# Minibinder interface with a Ferrimicrobium signal peptidase

A loop serine, of the kind signal peptidases use to cut their substrates, is the landmark of this site. The target is an S26 family signal peptidase from Ferrimicrobium sp., possibly a single domain of it, and the binder is a 93-residue minibinder. All structures and binding changes here are a computer model's predictions, not laboratory observations.

Target sequence: MRRRARLALSLPSLVMASGALAWAMVQRYEVVGDSMCPTLTHGDRLLVLKWRWVPVGRILVLQDSHSDDPFIKRLVRRSHSSIWVEGDNSLGSTDSRQLGWFSNKSVVGWAIYRYYPSSRAGSLIGE

Starting binder sequence: QSAFEEAREMLEETYGDRARRLNEKKERVERMAEEGDEDAEEEYDRLKGIYKEFRSDAKLFLHRKFGDISDEEAEEILKLLEEKFGLDDLLDQ

Structure prediction before any mutation:
Amino acid sequence: MRRRARLALSLPSLVMASGALAWAMVQRYEVVGDSMCPTLTHGDRLLVLKWRWVPVGRILVLQDSHSDDPFIKRLVRRSHSSIWVEGDNSLGSTDSRQLGWFSNKSVVGWAIYRYYPSSRAGSLIGE
Amino acid sequence: QSAFEEAREMLEETYGDRARRLNEKKERVERMAEEGDEDAEEEYDRLKGIYKEFRSDAKLFLHRKFGDISDEEAEEILKLLEEKFGLDDLLDQ
Repeated sequence: MRRRARLALSLPSLVMASGALAWAMVQRYEVVGDSMCPTLTHGDRLLVLKWRWVPVGRILVLQDSHSDDPFIKRLVRRSHSSIWVEGDNSLGSTDSRQLGWFSNKSVVGWAIYRYYPSSRAGSLIGE
Repeated sequence: QSAFEEAREMLEETYGDRARRLNEKKERVERMAEEGDEDAEEEYDRLKGIYKEFRSDAKLFLHRKFGDISDEEAEEILKLLEEKFGLDDLLDQ
């Protein structure tokens, strides 16, 4: 019965491994500035799923090689390996309207939840 | 015409209105603080955040539009814009 041992993971071990993987795939992000107003405001604290394939229309975090800090925008359009992103506050956003297309390799992740402030906490998946 | 001067002019054209609006917000928050408005501290934190984003955006714009510009040149151009619009002391409080 040695062949069954290589398949025998306990339920507690699977739960622990799944939790560790989920923790590793999520990072926190604090919104700086007002480029995503009114959807996001300065000081909002978000959970970001570290996944490069973000659905069109959703909020993503980017890291461009010419910027020291990541920034947050909405994915408007995708073409092959390029993405077109825009901030919800067009007057206060520097985005693809000024900078053109970004590489999909610039994507850090998908902003999926606002956990702070508590008064505006909630899922961002439908945003 | 040098790349530096072209970059400086383009930054002012693209961000001049934004810089002016930031200075107007700065003046408004300063008046709130002088009048003892209890919301002044929160508004000042928001203003600092908007300003940090502005500086990051402006530098990214320069590097993306002018690939040969150095970090030192981009910072210098940004400081010239900030001095023109009264923003050079915003983060110093």

The binder's helix 2 runs from the loop holding target Ser35, past target Phe71, to target Asp64, His66 and Leu99. Helix 1 reaches target Leu91 and Thr94. All substitutions are in the binder, and each mutant is compared with the parent, meaning the best design up to that point.

## Along helix 2

Think of Ile50 to Gln, Leu60 to Ile and Arg64 to Gln, made together, as a large predicted downgrade to binding. In the parent, Ile50 rests on target Gly33 and Asp34, and Leu60 lies against target Asp64, His66, Phe71 and Leu99. Binder Arg64 forms a salt bridge with target Asp64, which neutral glutamine cannot do. The mutant cannot be placed on the target with confidence, so its contacts are unknown and no single substitution can be blamed.

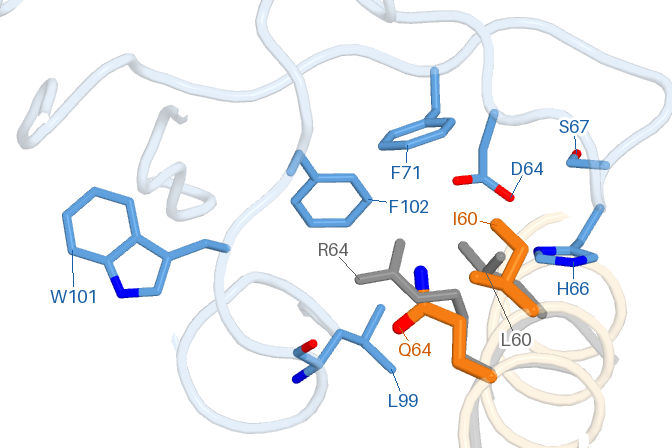
Leu60 to Ile and Arg64 to Gln near target Asp64, His66, Phe71 and Leu99, with old side chains gray, new ones orange and target residues blue. Each close-up shows one of several predicted models, with close polar atoms joined by dashes; only those that persist from model to model count as bonds in the text.

Model output for Gly49 to Ser, Ile50 to Met and Arg64 to Lys: severely impaired binding. Ser49 adds hydrogen bonds to target His42 and the Gly33 backbone, while Met50 touches only target Asp34. Lys64 keeps the salt bridge but loses arginine's hydrogen bonds to the backbone of target Leu99 and Trp101, and binder Leu60 loses contact with target Asp64. The new hydrogen bonds evidently do not rescue this combination.

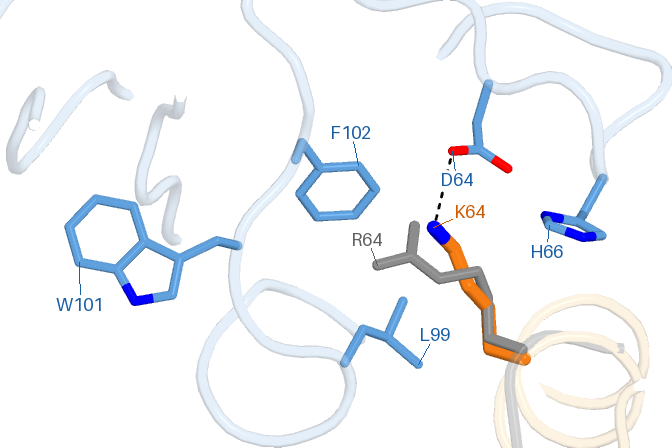
Arg64 to Lys among target Asp64, His66, Leu99, Trp101 and Phe102.

## The loop around target Ser35

Under Ile50 to Val, the predicted affinity of this binder does not appreciably move. Valine is shorter by one carbon but has the same branched, nonpolar character, and it still covers target Gly33 and Asp34. The extra carbon seems dispensable. The parent keeps Ile50.

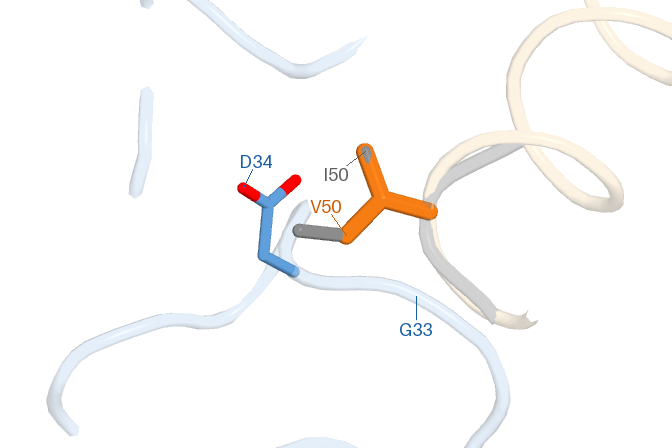
Ile50 to Val beside target Gly33 and Asp34.

Glu53 to Asp: a much worse binder, by prediction. Glu53 hydrogen-bonds to the side chain of target Ser35 and the backbone of Asp34 and Ser35, despite the nearby negative charge of that aspartate. Asp53 touches target Val32 and Gly33 and remains near the like charge, but makes none of those bonds. It is probably too short to reach them.

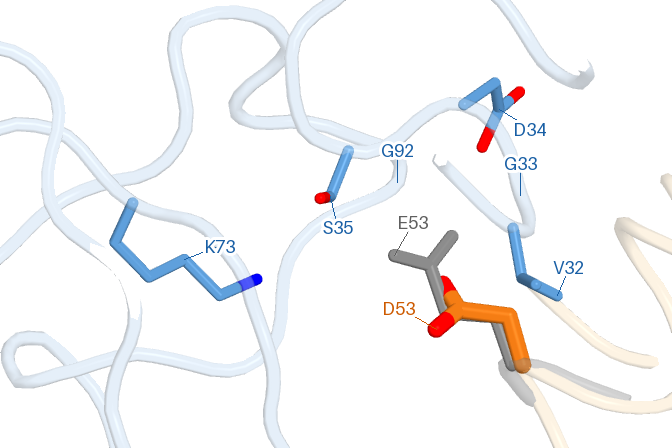
Glu53 to Asp at target Val32 through Ser35, with Lys73 and Gly92 also drawn.

Here's what Glu53 to Gln does to this binder: it sharply lowers computed affinity. Glutamine keeps the length and removes the charge, yet it also loses the hydrogen bonds and only grazes target Val32 and Phe71. Elsewhere, binder Lys52 gains a salt bridge with target Asp69, and Arg64 leaves target His66. Taken with the aspartate mutant, this suggests that the loop needs both glutamate's reach and its carboxylate, a good acceptor for backbone NH and hydroxyl groups.

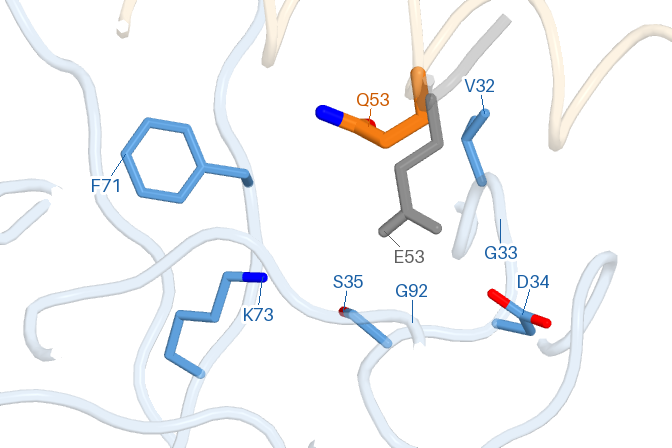
Glu53 to Gln with target Val32 through Ser35, Phe71, Lys73 and Gly92.

Think of Gly49 to Trp as a major downgrade to modelled binding. Glycine, on helix 2, only brushes target Val32, Gly33 and His42. The indole settles against target Val32 and His42, but binder Glu53 loses its packing and side-chain hydrogen bond with target Ser35. Bulk here may push the next helical turn away from the loop.

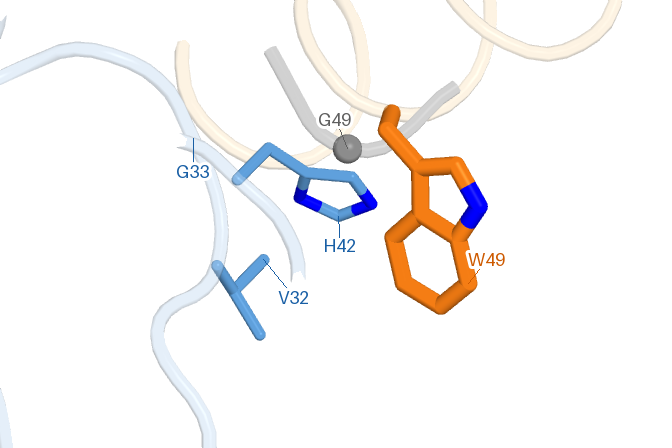
Gly49 to Trp next to target Val32, Gly33 and His42.

## Around target Thr94 and the edges of the site

Model output for Arg18 to Trp, Leu60 to Phe and Arg64 to Trp: greatly impaired binding. These aromatics replace a helix 1 hydrogen bond donor to target Thr94, the leucine beside target Phe71, and the charged partner of target Asp64. No reliable bound arrangement emerges. Crowding and lost polar contacts are both plausible causes, but they cannot be separated.

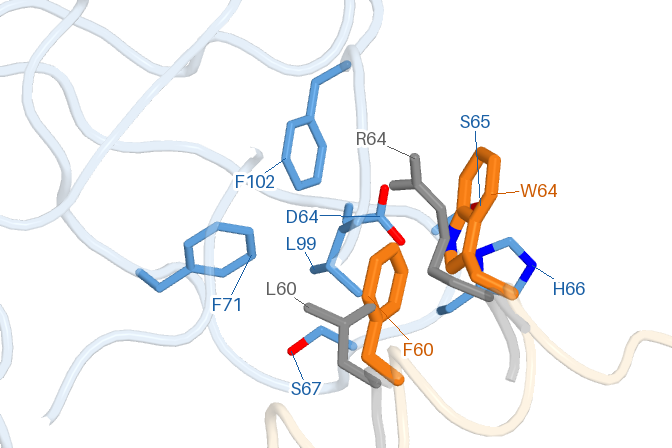
Arg64 to Trp and Leu60 to Phe, with the mutant laid onto the parent's pose near target Asp64, His66, Phe71 and Leu99.

Under Ile50 to Val, Asp57 to Ala and Leu60 to Ile, predicted affinity moves steeply downward. Ala57 still touches target Thr94 but cannot hydrogen-bond to it, and binder Tyr15 loses its bond to that threonine too. Val50 touches only target Asp34, while Ile60 keeps leucine's contacts and adds target Ser67. Binder Asp45 and Arg46 gain polar contacts with target His42 and Asp34, respectively. Since Val50 alone is neutral, suspicion falls on positions 57 and 60, or on the combination.

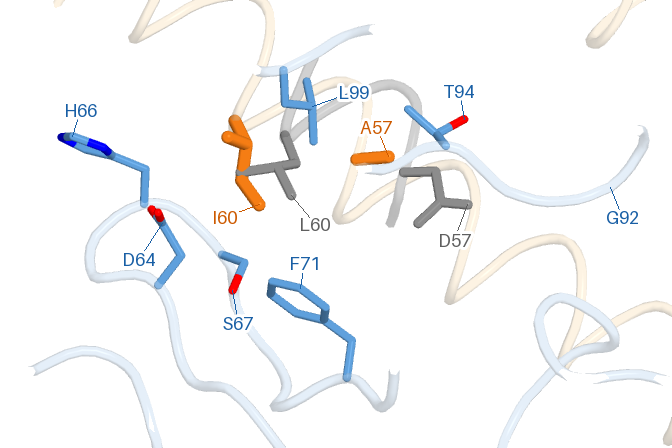
Leu60 to Ile and Asp57 to Ala near target His66, Ser67, Phe71, Thr94 and Leu99.

Lys25 to Trp: a far worse binder in the model. This helix 1 lysine has only a glancing contact with target Asp34, and tryptophan has no stable contact at all. Binder Glu53 stops packing against target Ser35, and Arg64 against target His66. Losing a positive charge near the aspartate may matter, but the contacts do not fully explain so large a drop.

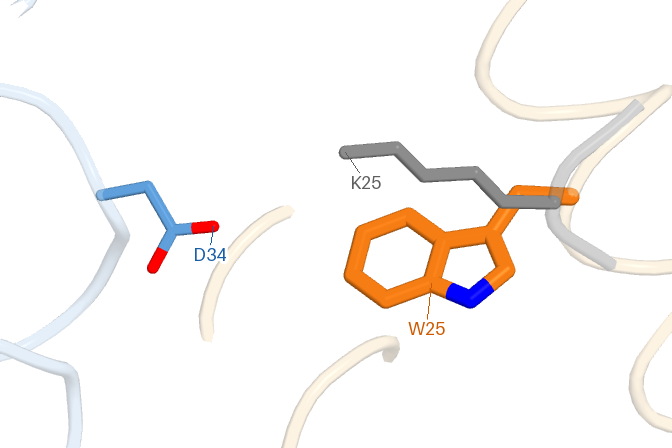
Lys25 to Trp near target Asp34.

## The patch at target Asp64 and Leu99

Here's what Phe61 to Trp, His63 to Leu and Arg64 to Ile do to this binder: they greatly lower expected affinity. On helix 2, Trp61 keeps target Leu99 but loses Gln98, and Leu63 touches target His66 as histidine does. Ile64 lies against target His66 and Leu99 without the salt bridge or backbone hydrogen bonds. Binder Asp57 loses its bond to target Thr94, while Ser56 gains one to target Asp69. Leaving target Asp64 without a charged partner is a plausible cost, though it is not isolated here.

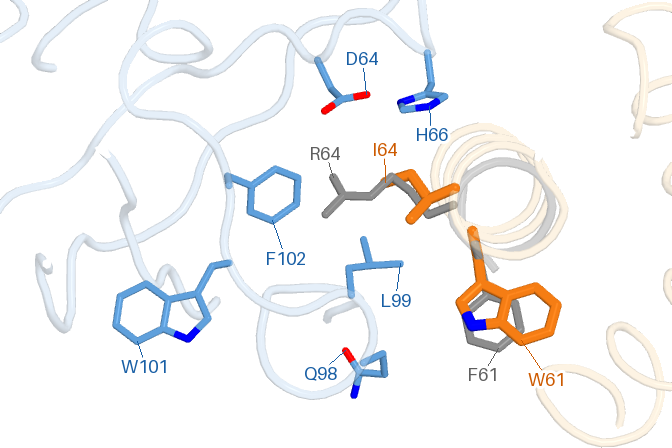
Arg64 to Ile and Phe61 to Trp among target Asp64, His66, Gln98, Leu99, Trp101 and Phe102.

Think of Arg64 to Lys, on its own, as a neutral edit for predicted binding. Lysine holds the salt bridge with target Asp64 and touches target Leu99, giving up the backbone hydrogen bonds and the contacts with target His66 and Phe102. Positive charge thus appears to matter more than arginine's wider network. The earlier failure containing Lys64 probably involves Ser49 or Met50. The parent keeps Arg64.

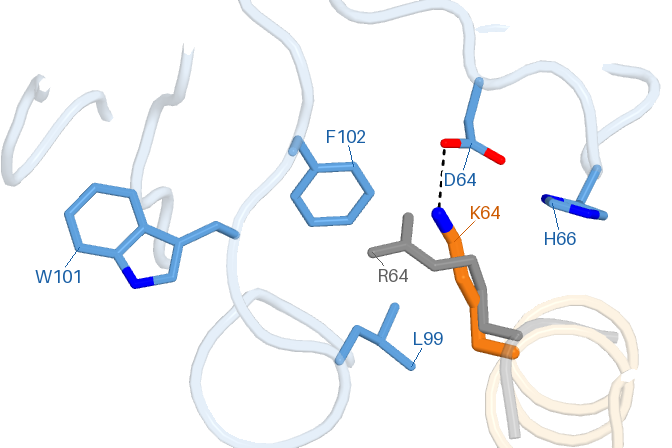
Arg64 to Lys beside target Asp64, His66, Leu99, Trp101 and Phe102.

## Helix 1 and the middle of helix 2

Model output for Arg18 to Ala: impaired binding. Arginine reaches from helix 1 to hydrogen-bond with target Thr94, whereas alanine makes no lasting contact. The loss of that long polar reach is the likely cause.

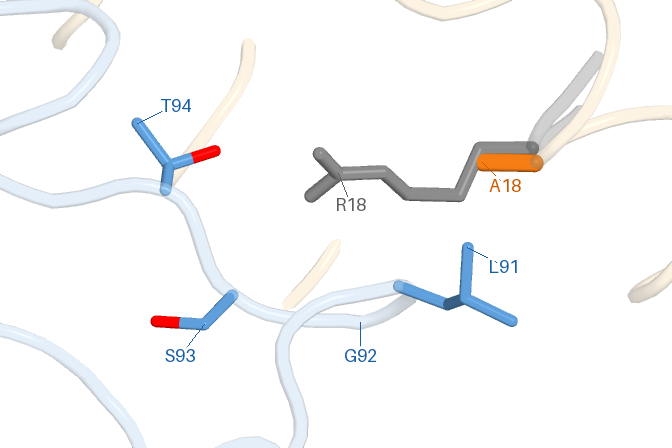
Arg18 to Ala facing target Leu91 through Thr94.

Under Ser56 to His, computed affinity moves upward. Serine, midway along helix 2, scarcely reaches target Ser67. Histidine hydrogen-bonds to that residue and to the backbone of target Asp69, and rests against target Phe71. A ring with polar nitrogens seems well suited to a gap lined by both polar and aromatic groups. Binder Tyr15 also gains packing on target Thr94, and Arg18 a bond to the target Gly92 backbone. This mutant becomes the parent.

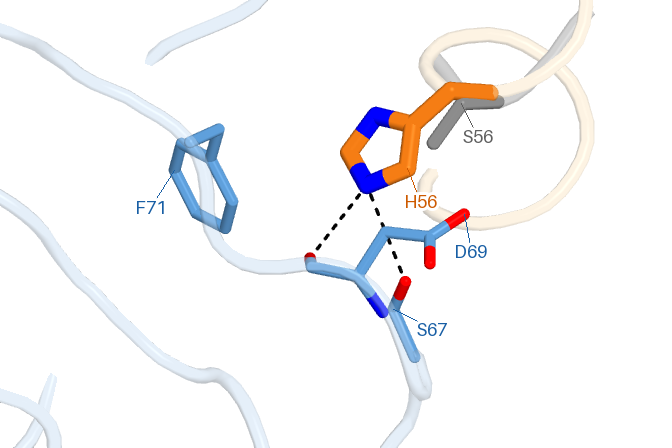
Ser56 to His among target Ser67, Asp69 and Phe71.

Glu34 to Arg: no real change in predicted binding. This helix 1 position makes no steady contact with the target in either form, which probably explains why reversing its charge matters so little. The substitution is not kept.

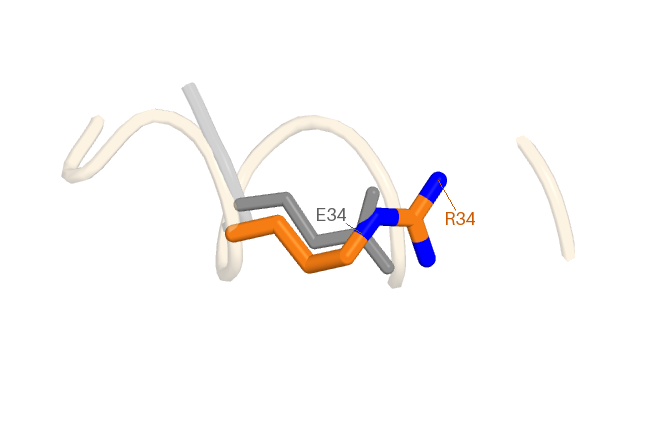
Binder Glu34 to Arg, with no target residue near enough to draw.

Here's what Ile50 to Val does to the His56 parent: it keeps modelled affinity about the same. Isoleucine now touches only target Asp34, while valine touches both Gly33 and Asp34. The two side chains again look interchangeable, and Ile50 stays.

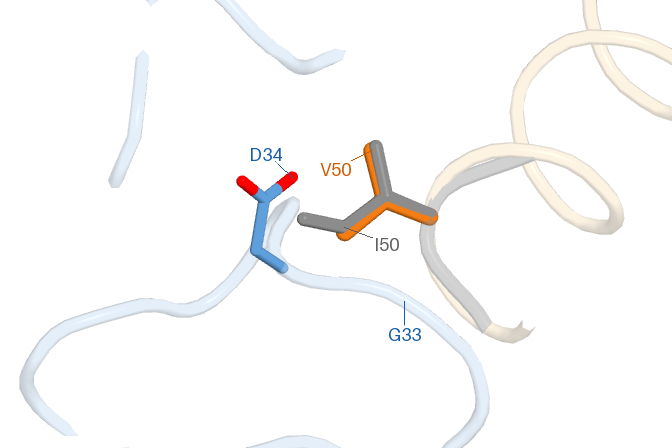
Ile50 to Val at target Gly33 and Asp34.

Think of Arg18 to Tyr as a predicted downgrade to binding. In this parent, arginine packs against target Gly92 and hydrogen-bonds to its backbone and to target Thr94. Tyrosine keeps only the packing, and binder Asp57 also loses its bond to target Thr94. As with alanine, the result suggests that arginine's flexible hydrogen bond donor is what counts, and that bulk cannot replace it.

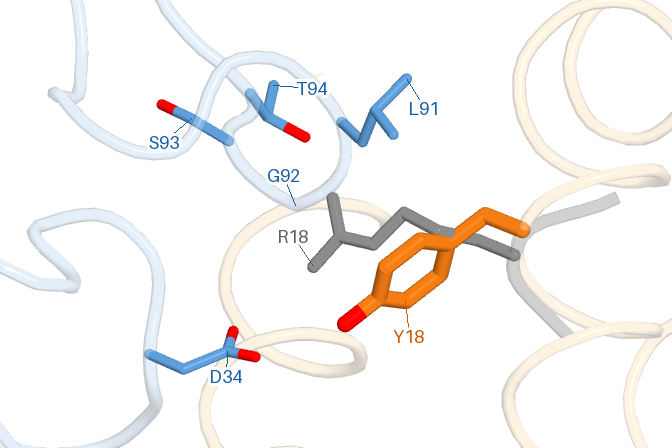
Arg18 to Tyr near target Asp34 and Leu91 through Thr94.

Model output for Arg21 to Tyr, Lys25 to Phe and Glu53 to Asp: heavily impaired binding. Neither helix 1 aromatic stays in contact with the target, so Arg21's hydrogen bond to the target Leu91 backbone disappears. Asp53 touches only target Gly33, and binder Arg18 loses target Gly92. Asp53 alone is very damaging in the earlier parent and could account for this result, leaving the aromatics' share unknown.

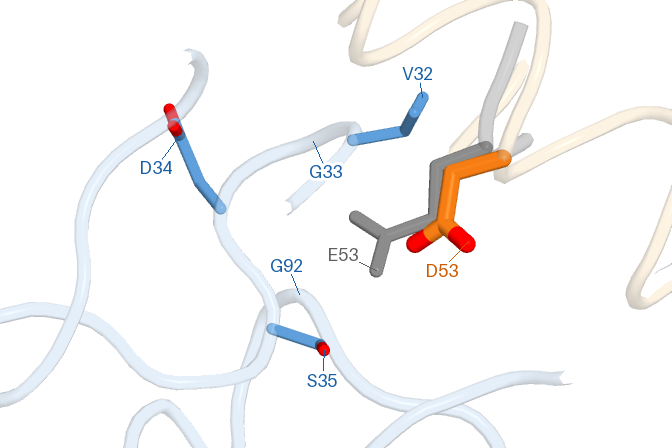
Glu53 to Asp with target Val32 through Ser35 and Gly92.

Under Tyr15 to Leu, Lys48 to Met and Ile50 to Val, expected affinity moves upward. Leu15, on helix 1, packs against target Thr94 without tyrosine's hydrogen bond. Position 48, on helix 2, has no steady target contact before or after, and Val50 covers target Gly33 and Asp34. Binder Thr14 gains packing on target Gln98, and Arg21 on target Leu91. Binder Asp57 loses its bond to target Thr94, and Phe61 leaves target Gln98. The smaller leucine may let helix 1 sit closer, but neither it nor Met48 is tested alone. All three substitutions are kept.

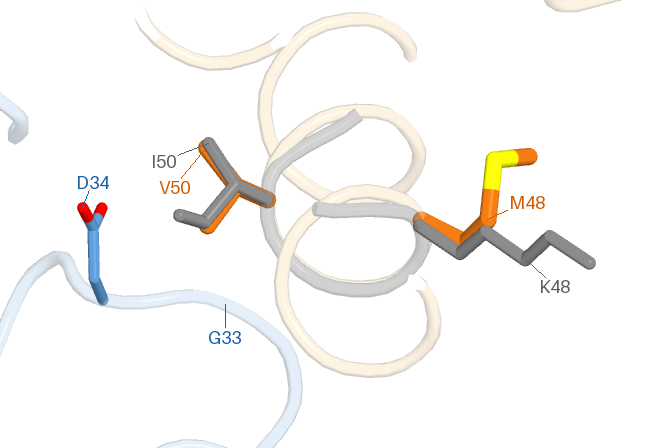
Ile50 to Val and Lys48 to Met, with target Gly33 and Asp34.

## The whole interface

That last mutant is the best design overall. It carries Leu15, Met48, Val50 and His56, is predicted to bind better than the starting design, and has a confidently modelled interface.

Final binder sequence: QSAFEEAREMLEETLGDRARRLNEKKERVERMAEEGDEDAEEEYDRLMGVYKEFRHDAKLFLHRKFGDISDEEAEEILKLLEEKFGLDDLLDQ

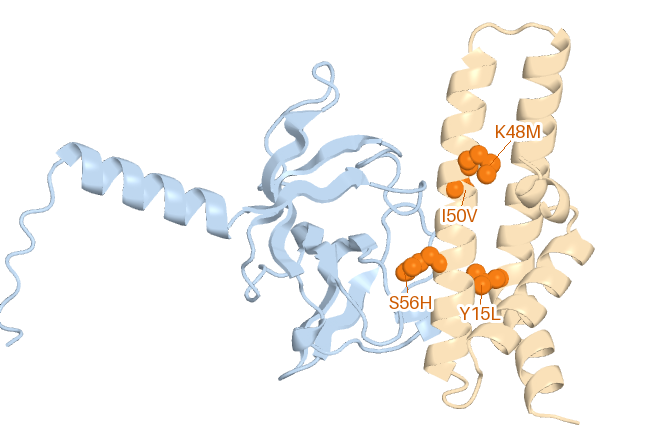
The final complex, with the target pale blue, the binder pale orange and the side chains that differ from the start as orange spheres.

## What this target wants from a binder

The predictions favor glutamate at binder position 53, hydrogen-bonded to the target Ser35 loop, and histidine at 56, spanning target Ser67, Asp69 and Phe71. They favor arginine at 18 for target Gly92 and Thr94, and either arginine or lysine at 64 opposite target Asp64. Position 50 accepts isoleucine or valine.

Binder Arg21, Asp57, Leu60, Phe61 and His63 also line the interface and are reasonable to keep, though they are changed only in combinations. Leucine at 15, alongside Met48 and Val50, fares well in the model even though positions 15 and 57 no longer hydrogen-bond to target Thr94.

The predictions disfavor shortening or neutralizing Glu53, replacing Arg18 with alanine or tyrosine, and placing tryptophan at 25 or 49. Every mutant lacking a positive charge at 64 also fares poorly, although each carries other substitutions. Overall, the model favors polar side chains that reach the target's loops, with added bulk only where it leaves the Glu53 contacts intact.